Scientist: A lone cysteine sits just past a strand at the binding site of our target, a type 1 glutamine amidotransferase domain-containing protein from Bacteroidota.

The target sequence is: MWDFPENEALAAIGRKIYENGGVVSAVCHGPSALVNVTLSNGNYLVDGKKVNAFTNEEEVAVKLDKVVPFLLEEKLKERGALFEKSGLWQPHVTVDQRLVTGQNPQSAKGVGEAVLAELEKQ

The starting minibinder is: SAKEVLIALPFEHPVLPMRVNTERNLNAIRALFDYMDFAANDEDDPDYKKKVKRKLKEAIDALKKAEKDMSDDEKKAARRVRRNLIKILKNQ

In silico complex, binder last:
């Protein structure tokens, strides 16, 4: 069973793909799967990288801010991420160091295009 | 030398790792994002319910076809994603 933030198997797969030159991508709440991924140097995958994800404002808008185990924007910042965002429901795609993240479902087209573009660079 | 990707999707639990070395793998990525884009951005389409259902079925089918090119571990992840998508389809 996959639990995004605390799954050691997920973290190992993410580390392997990233360190082998692969692309790691997440959209909306998907970045919760990345918060605990570490690299061989001991740093979190997201540390020092520009990332985007479902924002605190968006969690409030869907009334999940008191239901989720953590606020994703806050957790990513705690892990050292350079968090980027746009306004509520605005598409936003961030690409940095083969990490492709999108803020919300509205960002899906841009995330898909960026993933394919990053894969072509490999 | 196969290209690799990990995609963390918003459908409950699915993380989709795969090698991207065939057209079927690429088509699965395109179909997933096409579904997500339409679902989120075209709610005002007068045929929204019909079209979103069609795109969801196309994503499920593309992912199933891509399984032919996957390792056992990749297939396991893909099947979990498809189960979640099928659950969404039943609620359409």
């Amino acid at each position: 069973m996959w639990d995004f933030p605390e799954n050691e198997a997920l973290a190992a797969i993410g580390r392997k793909i990233y360190e082998n030159g692969g692309v790691v991508s997440a959209v909306c709440h998907g970045p919760s799967a990345l918060v605990n991924v570490t690299l061989s140097n001991g740093n979190y995958l997201v540390d020092g990288k520009k990332v985007n994800a479902f924002t605190n404002e968006e969690e409030v808008a869907v009334k999940l801010d008191k239901v989720v185990p953590f606020l994703l924007e806050e957790k990513l910042k705690e892990r050292g991420a350079l968090f980027e965002k746009s306004g509520l429901w605005q598409p936003h795609v961030t690409v940095d160091q083969r990490l492709v993240t999108g803020q919300n479902p509205q960002s899906a087209k841009g995330v898909g295009e960026a993933v394919l573009a990053e894969l072509e660079k490999q | 030398s196969a290209k690799e990707v990990l995609i963390a999707l918003p459908f409950e639990h699915p993380v989709l790792p795969m090698r991207v070395n065939t057209e079927r793998n690429l088509n699965a990525i395109r179909a997933l994002f096409d579904y997500m884009d339409f679902a989120a951005n075209d709610e005002d389409d007068p045929d929204y319910k019909k079209k979103v259902k069609r795109k969801l079925k196309e994503a499920i089918d593309a992912l199933k076809k891509a399984e032919k090119d996957m390792s056992d571990d990749e297939k396991k992840a893909a099947r979990r994603v498809r189960r979640n998508l099928i659950k969404i389809l039943k609620n359409q």

How do they meet?

Colleague: Every structure and binding effect we discuss is computed, not measured. The binder's Glu4, Leu6 and Ala8 form backbone hydrogen bonds with the target strand from Val23 to Val27. The binder's first helix lies against the target helix bearing Ala108 and Gly112.

Scientist: The first candidate is Pro46→Lys, at a binder loop position with no lasting target contact. What happens?

Colleague: It is computed to be neutral, so the starting design remains the incumbent, our best so far. Lysine makes no lasting contact either, though some contacts shift elsewhere.

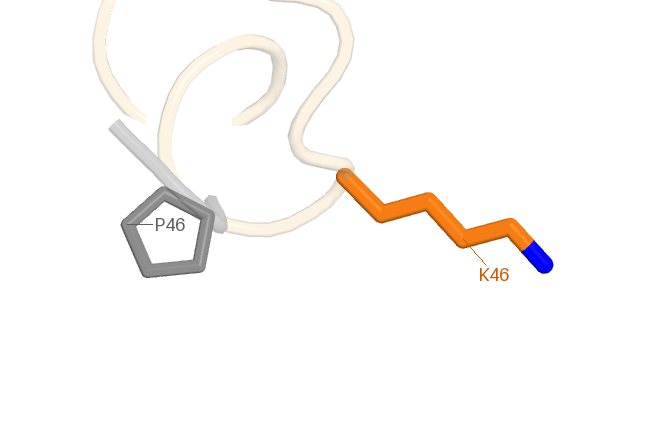
Pro46→Lys, with the old binder overlaid on the new pose; old side chains are gray, new ones orange and target residues blue, though none is near enough here. Each close-up shows one of several predicted models, with close polar atoms joined by dashes; the text goes by what most predictions agree on, which may be fewer bonds.

Scientist: And Thr22→Ser, another loop residue without a stable target partner?

Colleague: That comes out neutral and is dropped. Serine also stays free of the target, while the binder's Ile29 picks up target Leu116.

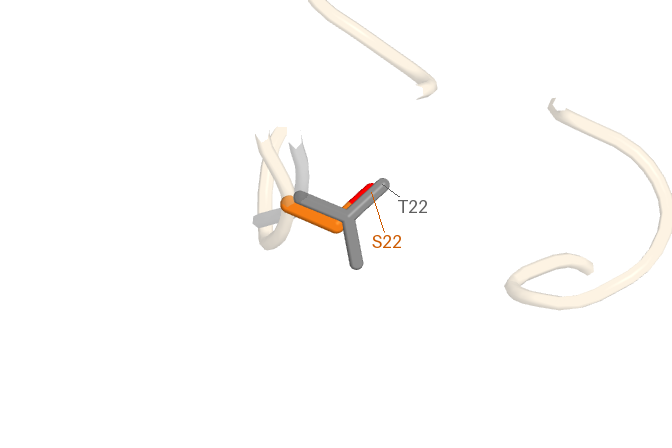
Thr22→Ser, with no target residue near enough to draw.

Scientist: Phe33, in the binder's first helix, rests against target Ala108, Val111 and Gly112. What about Phe33→Trp?

Colleague: The mutation is computed to be unfavorable. Tryptophan keeps those partners and adds target Val27, but binder Asn41 loses its hydrogen bond to the backbone of target Gln106. The larger ring may displace the helix.

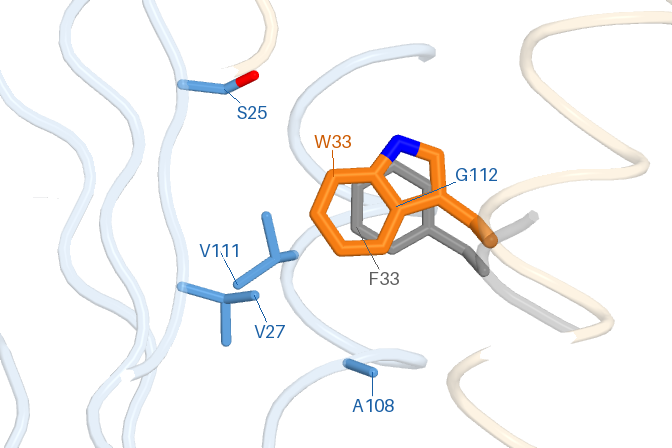
Phe33→Trp with target Val27, Ala108, Val111 and Gly112.

Scientist: And Phe33→Thr, against that same patch?

Colleague: It is computed to be strongly unfavorable. Threonine reaches only Gly112, although binder Met36 now meets Ala108. The target's small alanine and glycine probably leave a hollow that a short side chain cannot fill.

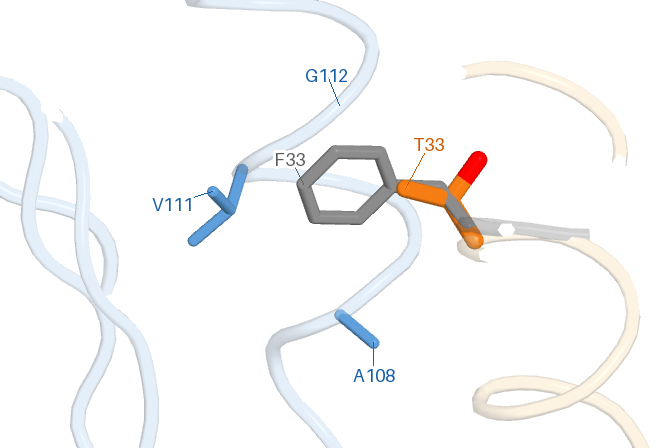
Phe33→Thr with target Ala108, Val111 and Gly112.

Scientist: The binder's loop residue Lys3 touches target Leu119 and Gln122, hydrogen bonding to the Leu119 backbone. How does Lys3→Tyr fare?

Colleague: The prediction is unfavorable. Tyrosine only grazes Gln122, which binder Ala2 now contacts. The stiff ring seemingly cannot reach Leu119 as flexible lysine does.

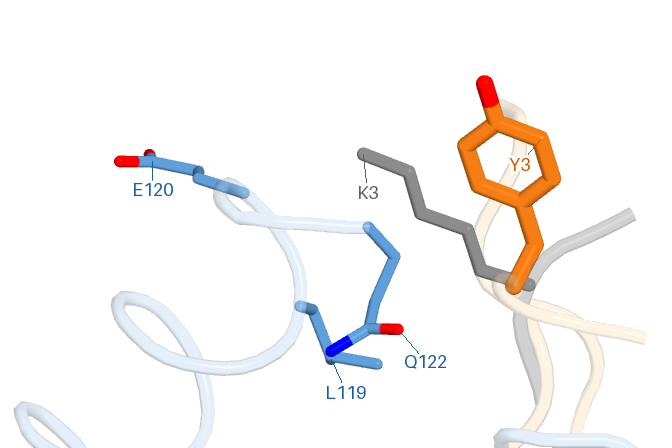
Lys3→Tyr with target Leu119, Glu120 and Gln122.

Scientist: What of Arg80→Tyr, in the binder's third helix, where arginine has no persistent target contact?

Colleague: Computed binding is essentially unchanged, and the incumbent stays. Tyrosine finds no steady partner either, which probably explains it.

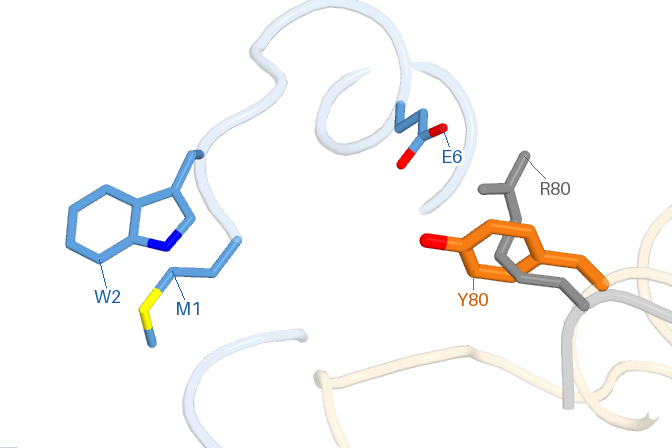
Arg80→Tyr with target Met1, Trp2 and Glu6.

Scientist: Asp37, in the binder's first helix, leans on target Lys109. What does Asp37→Leu do?

Colleague: That is computed to be highly unfavorable. Leucine still touches Lys109, but the binder loses Ala8's hydrogen bond and Pro10's packing with target Val27, along with Asn41's hydrogen bond. A negative charge near the lysine may help position the binder.

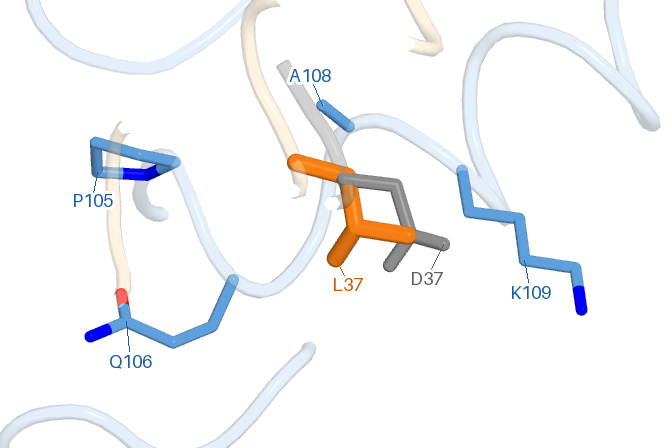
Asp37→Leu with target Pro105, Gln106, Ala108 and Lys109.

Scientist: Ile7, in the binder's first strand, just brushes target Ser25. What about Ile7→Pro?

Colleague: It is computed to be strongly unfavorable, and its pose is too uncertain to read contacts from. Proline restricts the backbone and lacks an amide hydrogen, so it plausibly distorts the strand between Leu6 and Ala8, which both pair with the target.

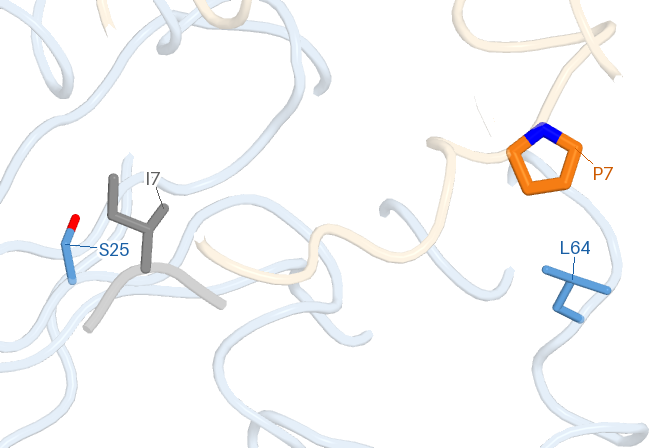
Ile7→Pro, overlaid on the earlier design's pose, with target Ser25 and Leu64.

Scientist: Its neighbor Leu6 touches target Ile13 and Ile17 and pairs with the backbone of Val23 and Ser25. And Leu6→Tyr?

Colleague: The computed effect is neutral, so leucine stays. Tyrosine keeps those contacts, adds target Leu10, Gly14, Val24 and Leu34, and hydrogen bonds to the Leu10 backbone. Binder Lys3 loses its hydrogen bond and Asn41 its packing, perhaps cancelling the gain.

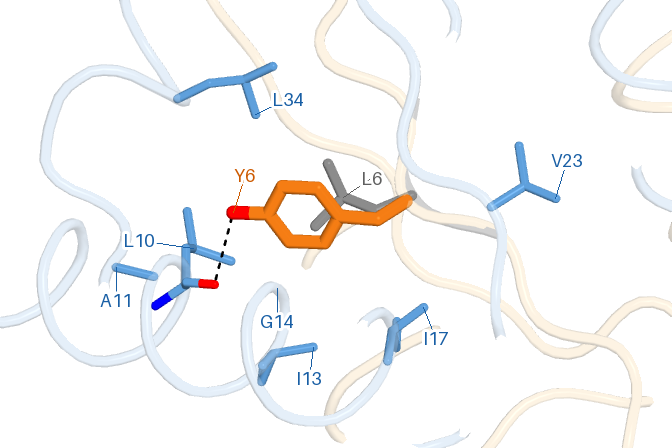
Leu6→Tyr with target Leu10, Ile13, Gly14, Ile17 and Leu34.

Scientist: Pro14, in a binder loop, lightly touches target Phe4. How does Pro14→Ala do?

Colleague: This candidate is computed to be favorable and becomes the incumbent. Alanine has no lasting target contact, so the contacts don't explain the gain. Removing proline might let the loop relax.

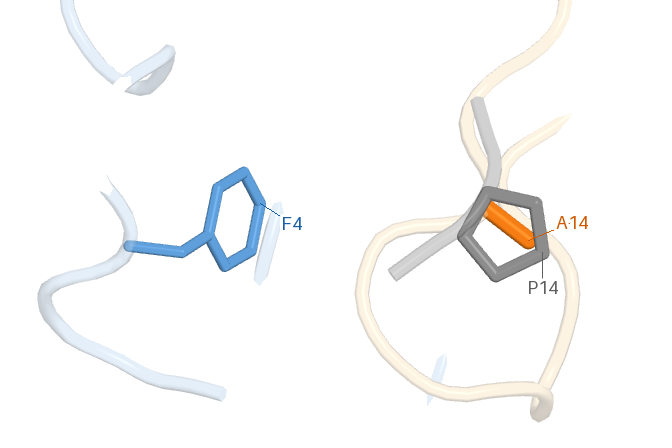
Pro14→Ala with target Phe4.

Scientist: Glu4, in the binder's first strand, lies against target Ile17 and pairs with Val23. What does Glu4→Met do on top of Ala14?

Colleague: The result is computed to be unfavorable, so glutamate stays. Methionine keeps both interactions, leaving no evident cause.

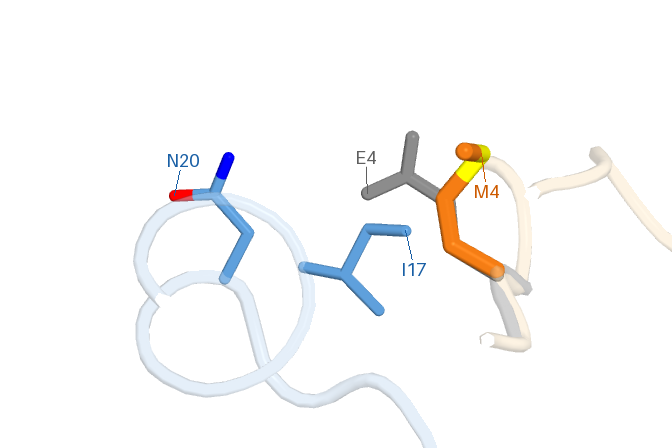
Glu4→Met with target Ile17 and Asn20.

Scientist: Returning to the binder's ring over target Ala108, Val111 and Gly112, what about Phe33→Arg?

Colleague: Arginine is computed to be very unfavorable. It retains only Gly112, and binder Asn41 lets go of target Gln106, despite new contacts elsewhere. A charged group probably suits this nonpolar patch poorly. Together with tryptophan and threonine, it suggests that both size and hydrophobicity matter.

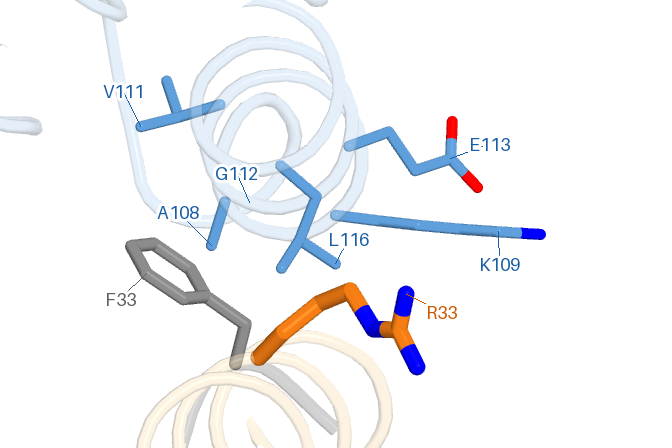
Phe33→Arg with target Ala108, Lys109, Val111 and Gly112.

Scientist: And Glu12→Lys, at a binder loop position with no regular target partner?

Colleague: The charge reversal is computed to be neutral and is not kept. Lysine doesn't engage the target either, so charge here probably matters little.

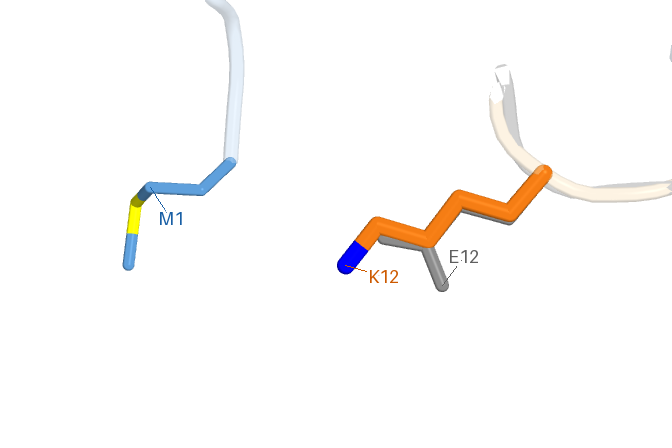
Glu12→Lys with target Met1.

Scientist: Pro17, in the binder's second strand, sits against target Ile13. What comes of Pro17→Tyr?

Colleague: It is computed to be favorable, and joins Ala14 in the incumbent. Tyrosine still touches Ile13. Binder Val5 gains target Leu119, while binder His13 meets target Met1 and hydrogen bonds to its backbone. The benefit may be indirect, with a residue better suited to a strand repositioning the nearby loop.

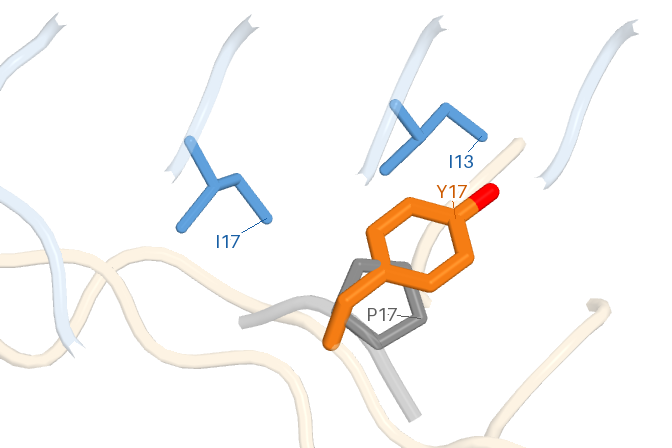
Pro17→Tyr with target Ile13 and Ile17.

Scientist: With Tyr17 present, binder Glu4 still contacts target Ile17 and Val23. How does Glu4→Met fare here?

Colleague: This time it is computed to be neutral, and the incumbent stands. Methionine keeps the same partners, while binder Arg80 loses a contact the incumbent makes with target Trp2. The mutation's effect apparently depends on the surrounding sequence.

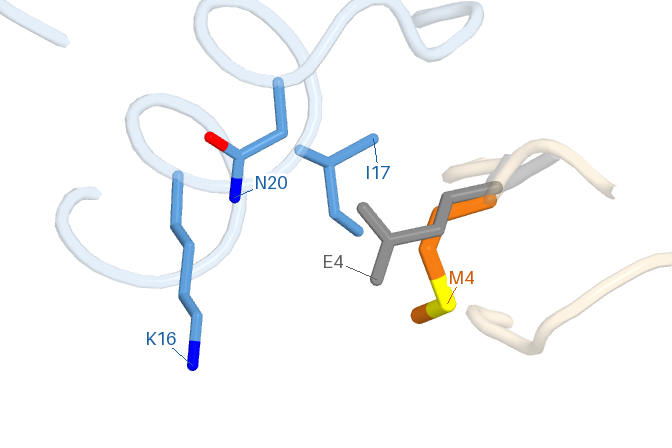
Glu4→Met with target Lys16, Ile17 and Asn20.

Scientist: Leu26, in the binder's first helix, skims target Leu116. What about Leu26→Phe?

Colleague: Predicted binding hardly moves, so it is not adopted. Phenylalanine and binder Arg30 both settle against Leu116, and binder Leu6 meets target Ile13. However, binder His13 loses its hydrogen bond, and both it and Arg80 leave target Trp2. The gains and losses may balance.

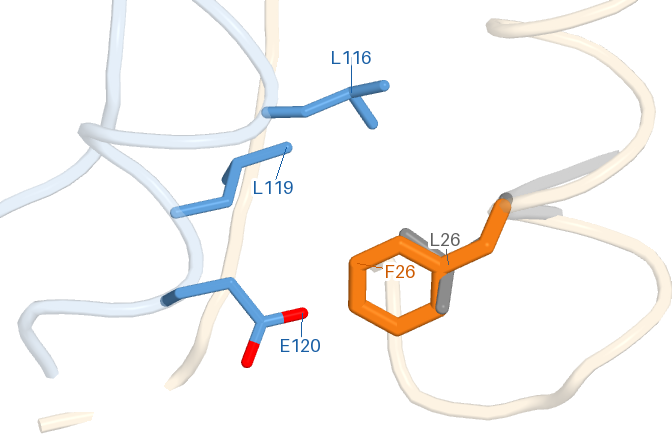
Leu26→Phe with target Leu116, Leu119 and Glu120.

Scientist: Which design is best overall?

Colleague: It is Pro14→Ala + Pro17→Tyr, computed to be strongly favorable relative to the start, with a confidently predicted interface.

Its sequence is: SAKEVLIALPFEHAVLYMRVNTERNLNAIRALFDYMDFAANDEDDPDYKKKVKRKLKEAIDALKKAEKDMSDDEKKAARRVRRNLIKILKNQ

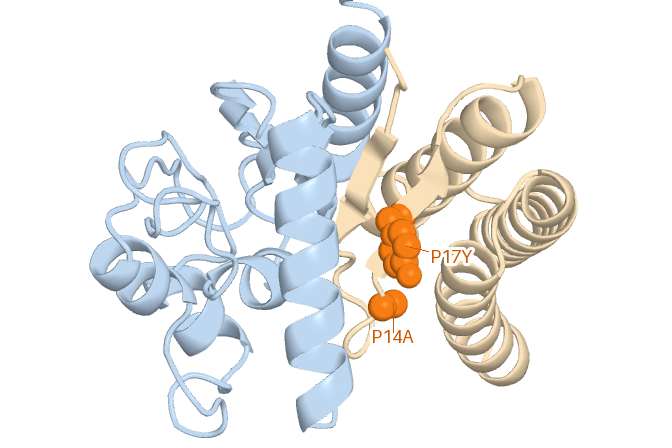
The final complex, with the target pale blue, the binder pale orange and the side chains from Pro14→Ala + Pro17→Tyr as orange spheres.

Scientist: So what does this target want from a binder?

Colleague: The predictions favor a strand whose positions 4, 6 and 8 pair with the target's backbone from Val23 to Val27, preceded by a flexible lysine at 3. On the binder's helix, they favor phenylalanine at 33 over target Ala108, Val111 and Gly112, and aspartate at 37 beside target Lys109, with binder Asn41 bonding to target Gln106. They also prefer alanine at 14 and tyrosine at 17 to proline. In that design, binder His13 and Arg80 reach target Trp2, and Arg80 forms a salt bridge with target Glu6, though those contacts' own worth is not isolated.

The predictions argue against proline at binder position 7, tyrosine at 3, leucine at 37, and a bulkier, much smaller or positively charged side chain at 33. Methionine at 4 is neutral at best, and aromatic rings at 6 or 26 add local contacts without improving predicted binding.